Student: The target is a sigma-70 family RNA polymerase sigma factor: MAHEQPVDAAGFDAAVHAESGRLFAVAYSILRDVQEAEDAVQDTMEQAWHSWGALRDPSKRGAWLRQICVRRAIRSRRRLLPRLWLAESGTVQGQPASDPDPDLDRGYRRLTPQQRAVVTLHYEYGYTLDECASLIGCQPGTARSHLARALASLRKELNYG

The starting minibinder is: PNRFKKVLGEEEYEELSKFAKEALENDDYDALPKYMRKAKSPEEAKNFLYLIIYVAIQYFPDE

In silico complex, binder last:
């Protein structure tokens, strides 16, 4: 039977409205697919709603939503199941629209989801590596390893591309 | 090589490159989000991120 919510639905709606754009941007940076990013944000909202009553500190709601979203985006393995839109891949190694550096974009897409998450969280959003580790759910040394491997991989793409 | 300059324009390219270099040299993690707020679209934010990564790779090769 449905799990009834506490009365703070307005607080949830406000937090979602305040964060939804940022959640999508983070998910998209990790997943590089609009539909997958939208799905991750939707899953984030659903999970957050079920746990909303446990979070009493309004100042931490945004960070909490971002943590859920990052972990959902990283775990989005269900994408392998459905779609091979097939052939959307089959033909052209055509560029995504409006890419200032196709080699860097290709390299970025070849990173693991964890590597993309650390690069995005650290450089775009300014989280320290310890904070990145907390958001992703790994040890700080692991987050540093993800960043180092990501930069090495991207350097290889630019230097040989 | 300077596709970022073409996409961003000369002033924005130089401004962002300077901010990125200074932020990375000083471990100033708050500086980058301030500049990212100037992005008006997810695509522009991606371009800014890519330039920041490019600077990190070019100026800090042992990272």
């Amino acid at each position: 039977m449905a799990h009834e919510q506490p009365v703070d639905a307005a607080g949830f709606d406000a937090a979602v409205h305040a964060e939804s754009g940022r959640l999508f941007a983070v998910a998209y940076s990790i997943l590089r697919d609009v539909q997958e990013a939208e799905d991750a944000v939707q899953d984030t909202m659903e999970q957050a709603w079920h746990s909303w009553g446990a979070l009493r500190d309004p100042s931490k709601r945004g960070a909490w939503l971002r943590q859920i979203c990052v972990r959902r985006a990283i775990r989005s393995r269900r994408r392998l199941l459905p779609r091979l839109w097939l052939a959307e891949s089959g033909t052209v190694q055509g560029q995504p629209a409006s890419d200032p550096d196709p080699d860097l974009d290709r390299g970025y897409r070849r990173l693991t989801p964890q590597q993309r998450a650390v690069v995005t969280l650290h450089y775009e959003y300014g989280y320290t590596l310890d904070e990145c580790a907390s958001l992703i759910g790994c040890q700080p040394g692991t987050a540093r390893s993800h960043l180092a491997r990501a930069l090495a991989s991207l350097r290889k793409e630019l230097n040989y591309g | 090589p300077n596709r970022f300059k073409k996409v961003l324009g000369e002033e924005e390219y130089e401004e962002l490159s300077k901010f990125a270099k200074e932020a990375l040299e000083n471990d100033d993690y708050d500086a980058l989000p301030k500049y990212m707020r100037k992005a008006k679209s997810p695509e522009e934010a991606k371009n800014f991120l890519y330039l920041i990564i490019y600077v990190a790779i070019q100026y800090f090769p042992d990272e």

Tutor: All structures and outcomes here are computed, so each effect on binding is a prediction.

Student: The first mutant has Arg3Met, Leu49Met, Tyr50Phe and Asp62Ala. Loop residue Arg3 touches the target's Pro100 and Pro102. In binder helix 4, Leu49 meets the target's Tyr108, Tyr123 and Glu124, Tyr50 hydrogen-bonds to its Arg32 and Asp105, and Asp62 grazes its Arg155. Would it bind better or worse?

Tutor: Worse, by prediction, with no reliable placement on the target. Phenylalanine lacks the hydroxyl for Tyr50's hydrogen bonds, one possible cause among these edits. The starting design remains the current lead.

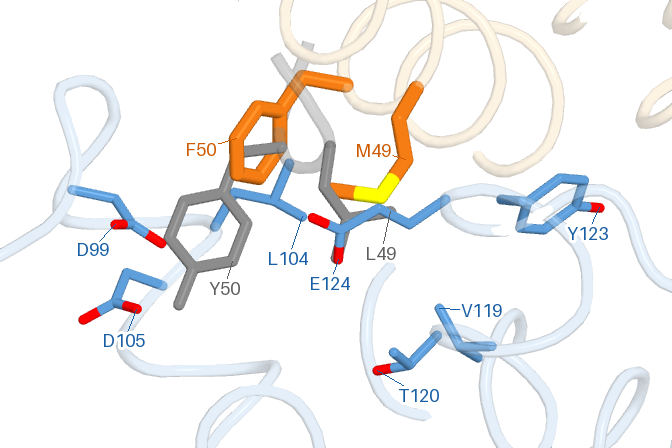
Tyr50Phe and Leu49Met near the target's Asp105, Tyr123 and Glu124, with old side chains gray, new ones orange and target residues blue. Here and below, any dashes link polar atoms that lie close in one sampled model; the text follows the consensus of the predictions, so the two can differ.

Student: Pro33, in helix 3, rests against the target's Tyr125 and Gly126, while Pro61's backbone hydrogen-bonds to its Arg155. Which way does affinity move with Pro33Tyr and Pro61Asp?

Tutor: It is expected to stay put, so neither is kept. Asp61 forms a salt bridge with Arg155, but Tyr33 holds only Tyr125, and binder Arg3 and Leu32 lose contacts. Gains and losses may cancel.

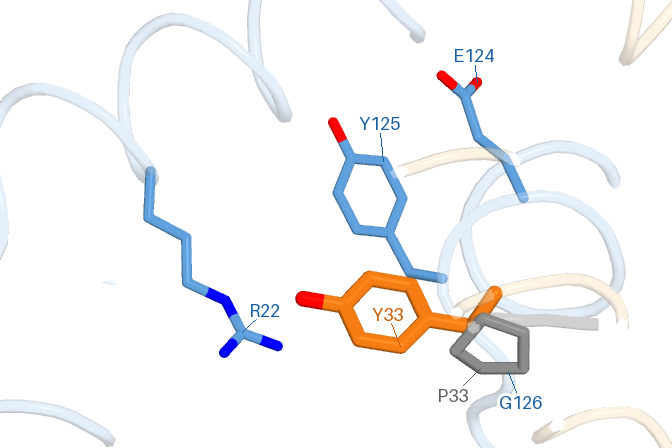
Pro33Tyr beside the target's Tyr125 and Gly126.

Student: Tell me if Leu32Asp, Lys46Tyr and Glu63Gln compromise binding. Leu32, in helix 3, touches the target's Tyr123, Lys46, in helix 4, lies against its similarly charged Arg32, and terminal Glu63 only skims the surface.

Tutor: Yes, predicted binding is compromised, and no convincing complex emerges. Replacing leucine with a charge beside an aromatic ring is a plausible cost. We discard all three.

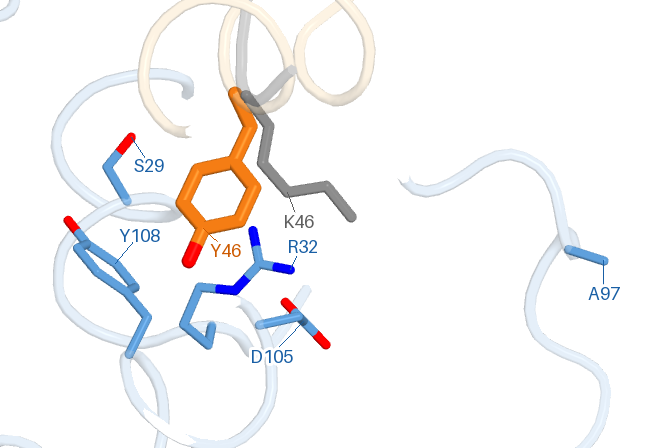
Lys46Tyr near the target's Ser29, Arg32 and Tyr108.

Student: Are Arg3Tyr, Phe4Met, Phe60Arg and Asp62Arg bad news? Arg3 and helix 1's Phe4 contact the target's Pro100 loop, while Phe60 and Asp62, late in helix 4, brush its Arg155.

Tutor: Yes, the prediction is worse, with the binding position uncertain. Two new arginines near Arg155 could repel it, though the loop contacts may suffer too. The lead stands.

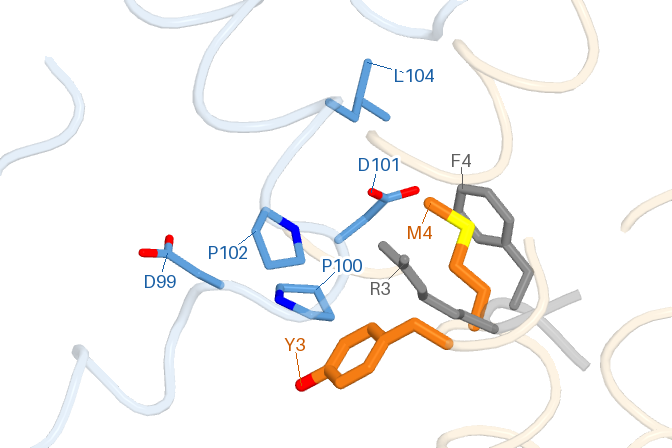
Arg3Tyr and Phe4Met by the target's Pro100, Asp101 and Pro102.

Student: Better or worse after Arg3Tyr, Met36His, Lys46Asp and Leu49His? Met36, in helix 3, touches the target's Glu124. Arg3 still meets its Pro100, Lys46 its Arg32, and Leu49 its Tyr108 and Tyr123.

Tutor: Worse, apparently, and the model finds no dependable arrangement. Aspartate might suit Arg32, but polar histidines replace two hydrophobic contacts, which could outweigh that. Nothing carries forward.

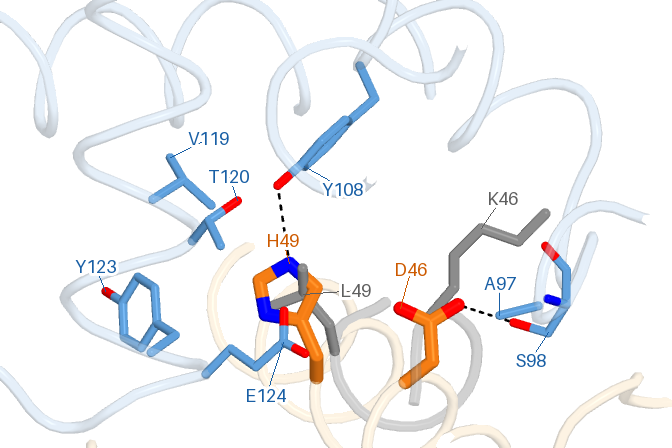
Leu49His and Lys46Asp near the target's Tyr108, Tyr123 and Glu124.

Student: Where does affinity go with Met36Phe and Pro42Leu? Met36 leans on the target's Glu124, and Pro42, early in helix 4, has no consistent partner.

Tutor: Sharply upward, by prediction, making this the current lead. Phe36 keeps the Glu124 contact, while Leu42 reaches the target's Phe24, Ala25 and Tyr28. Binder Glu43 also gains a hydrogen bond to target Ser98, though Leu49 leaves Glu124. Covering a new hydrophobic patch is the likeliest explanation, but the edits come as a pair.

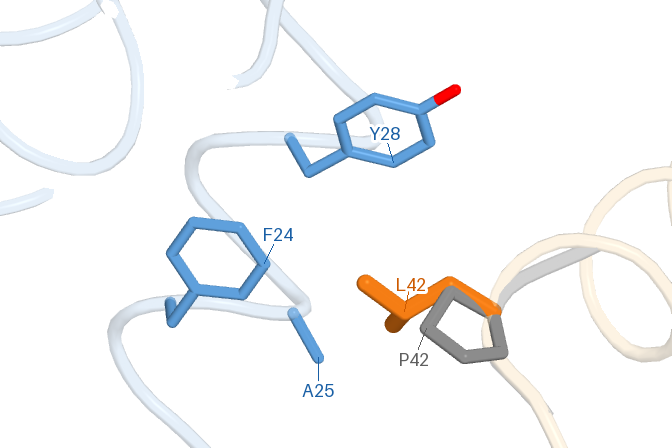
Pro42Leu with the target's Phe24, Ala25 and Tyr28.

Student: Do Arg3Asn, Asn47Asp, Phe60Leu and Asp62Ser compromise binding? Arg3 and helix 4's Asn47 touch the target's Pro100. Phe60 now lies against its Leu151, and Asp62 forms a salt bridge with its Arg155.

Tutor: Yes, severely in the prediction, which gives no trustworthy complex, so they are dropped. Serine cannot keep that salt bridge, and no replacement acid is added nearby. That may matter, but no single edit can be blamed.

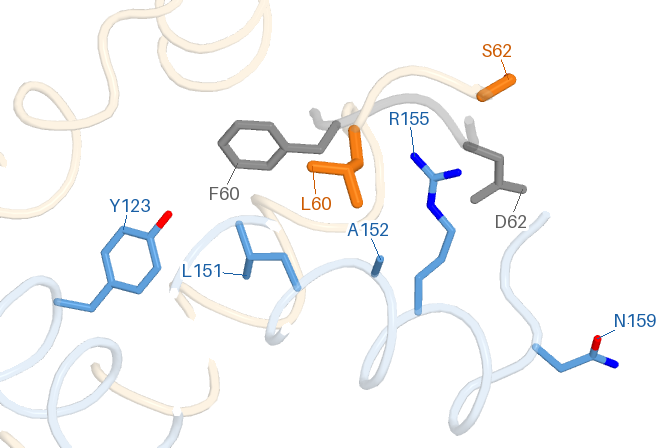
Phe60Leu and Asp62Ser near the target's Leu151 and Arg155.

Student: Are Tyr50Ala and Ile57Met bad news? Both sit in helix 4. Tyr50 covers the target's Leu104 and Tyr108 and hydrogen-bonds to its Asp105, while Ile57 nestles against its Leu154 and Arg155.

Tutor: Very bad news for predicted binding, with no credible fit. Alanine removes both ring and hydroxyl, and flexible methionine may fill Ile57's place less snugly. The lead is unchanged.

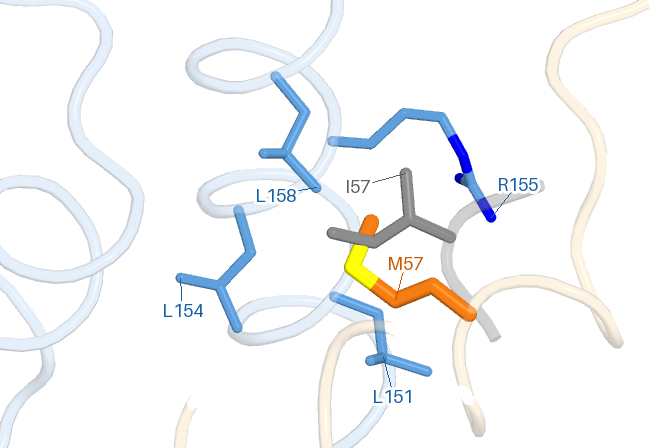
Ile57Met among the target's Leu151, Leu154, Arg155 and Leu158.

Student: Would Ala45Arg and Asn47Asp bind better or worse? In helix 4, Ala45 hardly reaches the target's Glu124, and Asn47 touches its Pro100.

Tutor: Better, the model says, and this becomes the current lead. Arg45 hydrogen-bonds to Glu124's backbone, while Asp47 has no lasting contact. The binder shifts, so its Phe4 and Val7 leave Pro100 as Arg3 and Tyr29 gain hydrogen bonds. Arginine's reach probably helps, though the rearrangement blurs the credit.

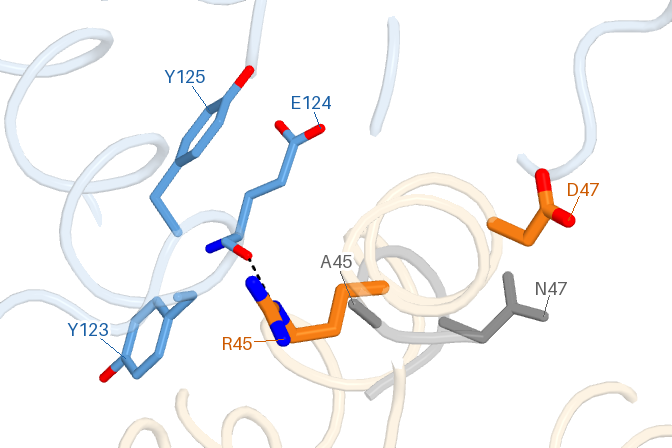
Ala45Arg and Asn47Asp with the target's Tyr123, Glu124 and Tyr125, the old binder overlaid on the new pose.

Student: Lys46 now rests against the target's Glu124, and Glu63 forms a salt bridge with its Arg144 and touches its Ala148. Which direction does affinity take with Lys46Asn and Glu63Asp?

Tutor: Steeply downward in the prediction, and the binder has no well-defined placement. Both side chains get shorter and may fall short of their partners. We keep neither.

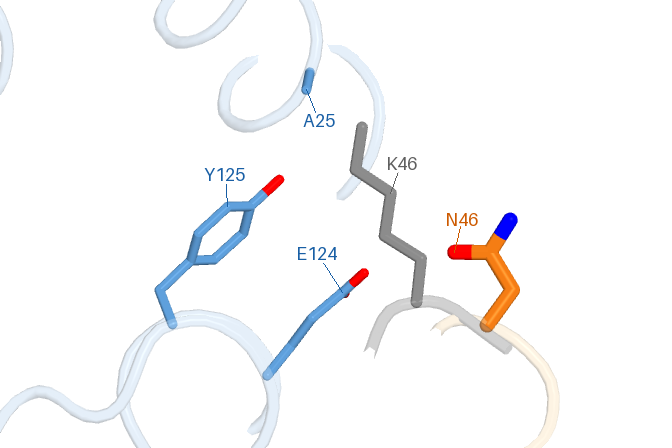
Lys46Asn near the target's Ala25, Glu124 and Tyr125.

Student: Tell me if Lys46Gln and Pro61Asp compromise binding. Lys46 touches the target's Glu124, while Pro61 currently has no regular partner.

Tutor: Yes, modelled binding weakens, so the lead holds. The binder shifts, with Gln46 only grazing the target's Arg32 and Asp61 its Arg155. Binder Tyr29 trades hydrogen bonds to target His122 and Arg144 for contact with the His122 and Tyr123 side. The faint new contacts may not repay that loss.

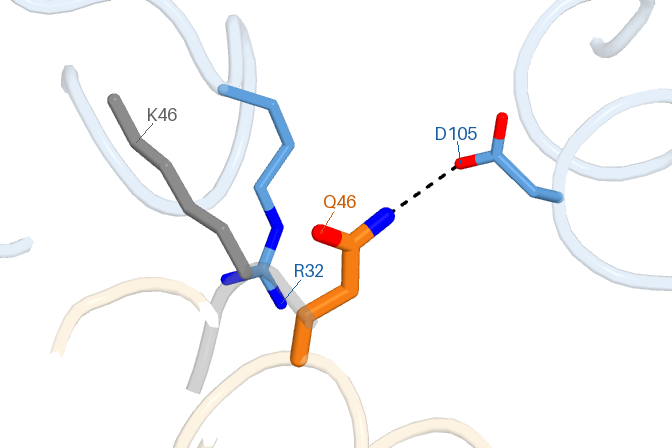
Lys46Gln near the target's Arg32 and Asp105, the old binder overlaid on the new pose.

Student: Are Arg3Asn, Lys21Leu and Lys46Gln bad news? Arg3 hydrogen-bonds to the target's Pro100 backbone and pairs with its Asp101. Lys21, in helix 2, is off the interface, and Lys46 meets the target's Glu124.

Tutor: No, they are predicted to be good news and give a new lead. The binder shifts, and Gln46 now hydrogen-bonds to the target's Arg32. Asn3 keeps a backbone bond to Pro100, and binder Phe4 and Val7 return there, although Tyr29 again loses its hydrogen bonds. Leu21 stays clear of the target. Since Lys46Gln also appears in the previous mutant, its value seems to depend on the accompanying edits.

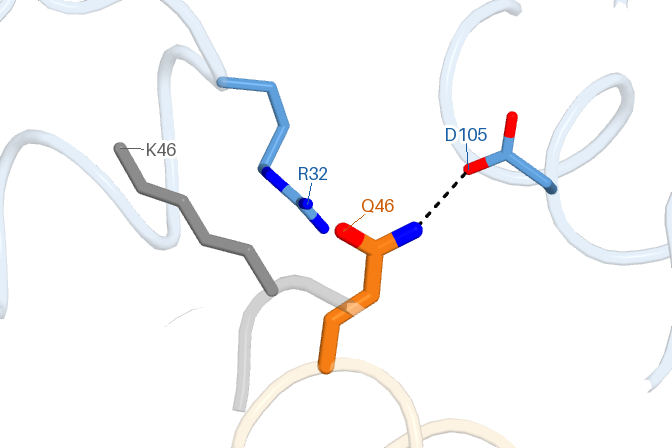
Lys46Gln with the target's Arg32 and Asp105, the old binder overlaid on the new pose.

Student: Better or worse after Asn2Pro, Asp30Thr, Pro61Asp and Asp62Ser? In the binder's loops, Asn2 touches the target's Asp101 and Asp30 skims its Gly126. Pro61 brushes its Arg155, with which Asp62 forms a salt bridge.

Tutor: Better, by prediction, so all four join the lead. Asp61 takes over the salt bridge as Ser62 lets go. Pro2 just reaches the target's Leu158, Thr30 still skims Gly126, and binder Gln46 and Ile57 lose hydrogen bonds. Keeping an acid by Arg155 may explain why Asp62Ser is tolerated here, but the contacts don't clearly explain the gain.

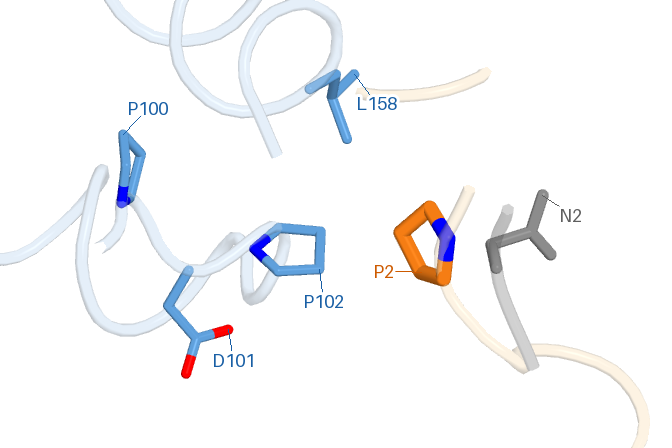
Asn2Pro near the target's Pro100, Asp101 and Leu158.

Student: Which way does affinity move with Phe36Met, Arg37Glu, Glu44Gln and Phe60Leu? Phe36 contacts the target's Glu124 and Phe60 its Leu151. Arg37, in helix 3, and Glu44, in helix 4, have no stable partners.

Tutor: Nowhere much, in the model, and the lead stays. Met36 keeps Glu124, Leu60 loosens from Leu151, and Glu37 and Gln44 remain unengaged. Tolerance of methionine at 36 suggests that Leu42 supplied most of the earlier large gain.

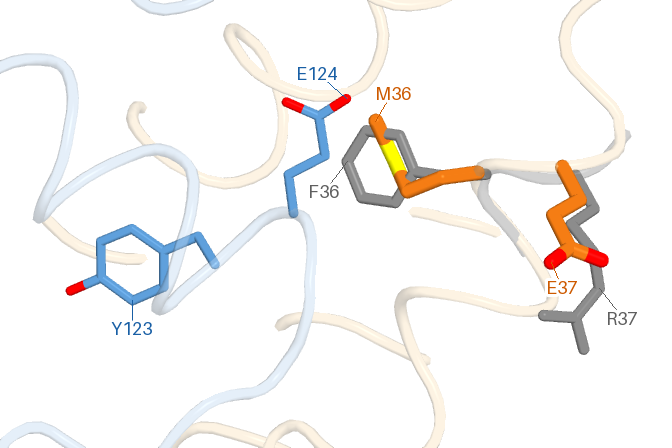
Phe36Met and Arg37Glu near the target's Tyr123 and Glu124.

Student: Do Phe19Leu, Arg37Glu, Lys38Arg and Gln46Met compromise binding? Gln46 lies against the target's Arg32. The others, in helices 2 and 3, make no sustained contact.

Tutor: No, they are expected to strengthen it, and this becomes the current lead. Met46 stretches across the target's Ser29, Arg32 and Tyr108, where a long nonpolar chain can lie along arginine's stem and tyrosine's ring. It is the likely contributor, since the other three remain off the interface, though indirect effects are possible.

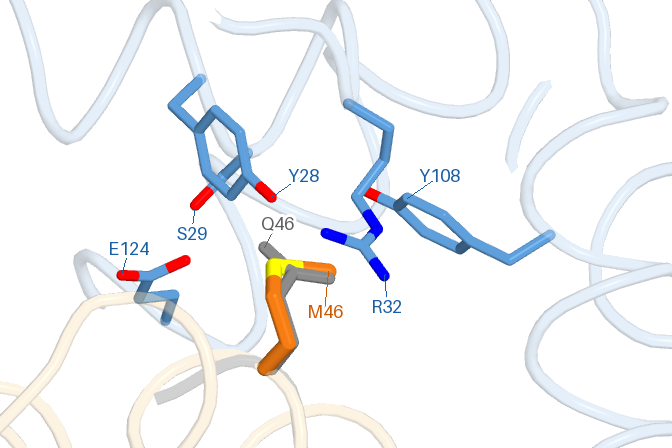
Gln46Met with the target's Ser29, Arg32 and Tyr108.

Student: Are Arg45Leu and Asp47Glu bad news? Arg45 now forms a salt bridge with the target's Glu124, and Asp47 touches its Pro100.

Tutor: Neither good nor bad, by prediction, so they are not kept. Leu45 only brushes the target's Ala25, Ser29 and Glu124, and Glu47 loses Pro100. Binder Ile53 gains contact with target Tyr123, while Leu42 and Glu43 each lose an interaction. The salt bridge appears dispensable in this setting.

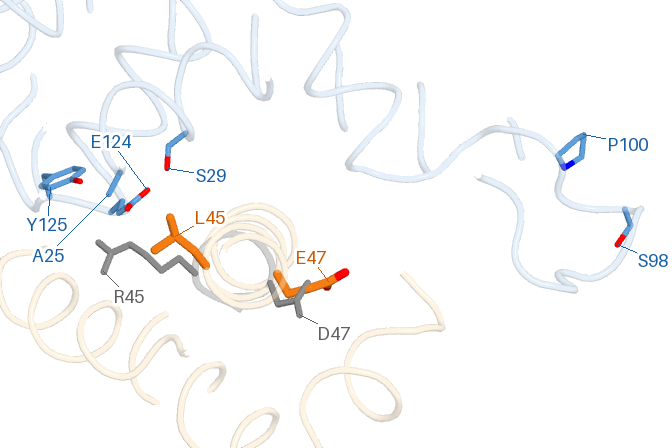
Arg45Leu and Asp47Glu near the target's Ala25, Pro100 and Glu124.

Student: Which design is best overall?

Tutor: The lead that introduces Met46, predicted to bind far better than the start and with a confidently modelled interface: PPNFKKVLGEEEYEELSKLALEALENDDYTALPKYFERAKSLEERMDFLYLIIYVAIQYFDSE

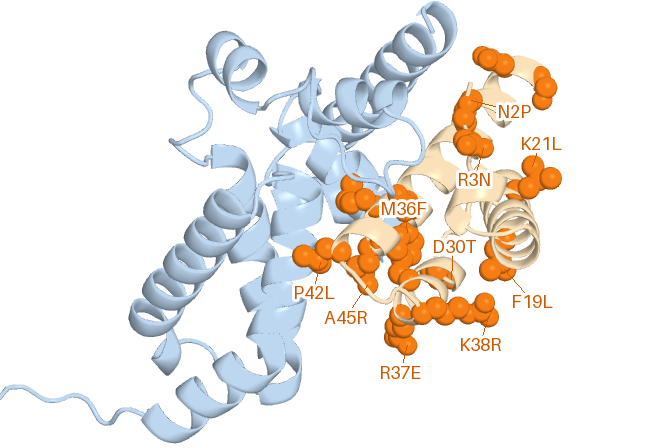
The final complex, with the target pale blue, the binder pale orange and side chains that differ from the start as orange spheres.

Student: What does this target want from a binder?

Tutor: The predictions favor a largely hydrophobic face along binder helix 4. Leu42 covers the target's Phe24, Ala25 and Tyr28, and Met46 and Leu49 meet its Tyr108. Ile53, Ile57 and Phe60 continue along its Val119, Leu151, Leu154 and Leu158. Tyr50 supplies both a ring for packing and a hydroxyl for the target's Arg32 and Asp105. Binder Tyr29, Leu32, Ile52 and Ala56 surround the target's Tyr123.

At the edges, they favor an acid at binder position 61 or 62 for the target's Arg155, and Glu43 pairs with its Arg32. Positions 36 and 45 look more forgiving.

The changes to avoid, each seen only alongside others, are stripping Tyr50's hydroxyl or ring, putting polar residues at 32 or 49, using short polar residues at 46, and leaving the target's Arg155 facing positive charges or without an acidic partner.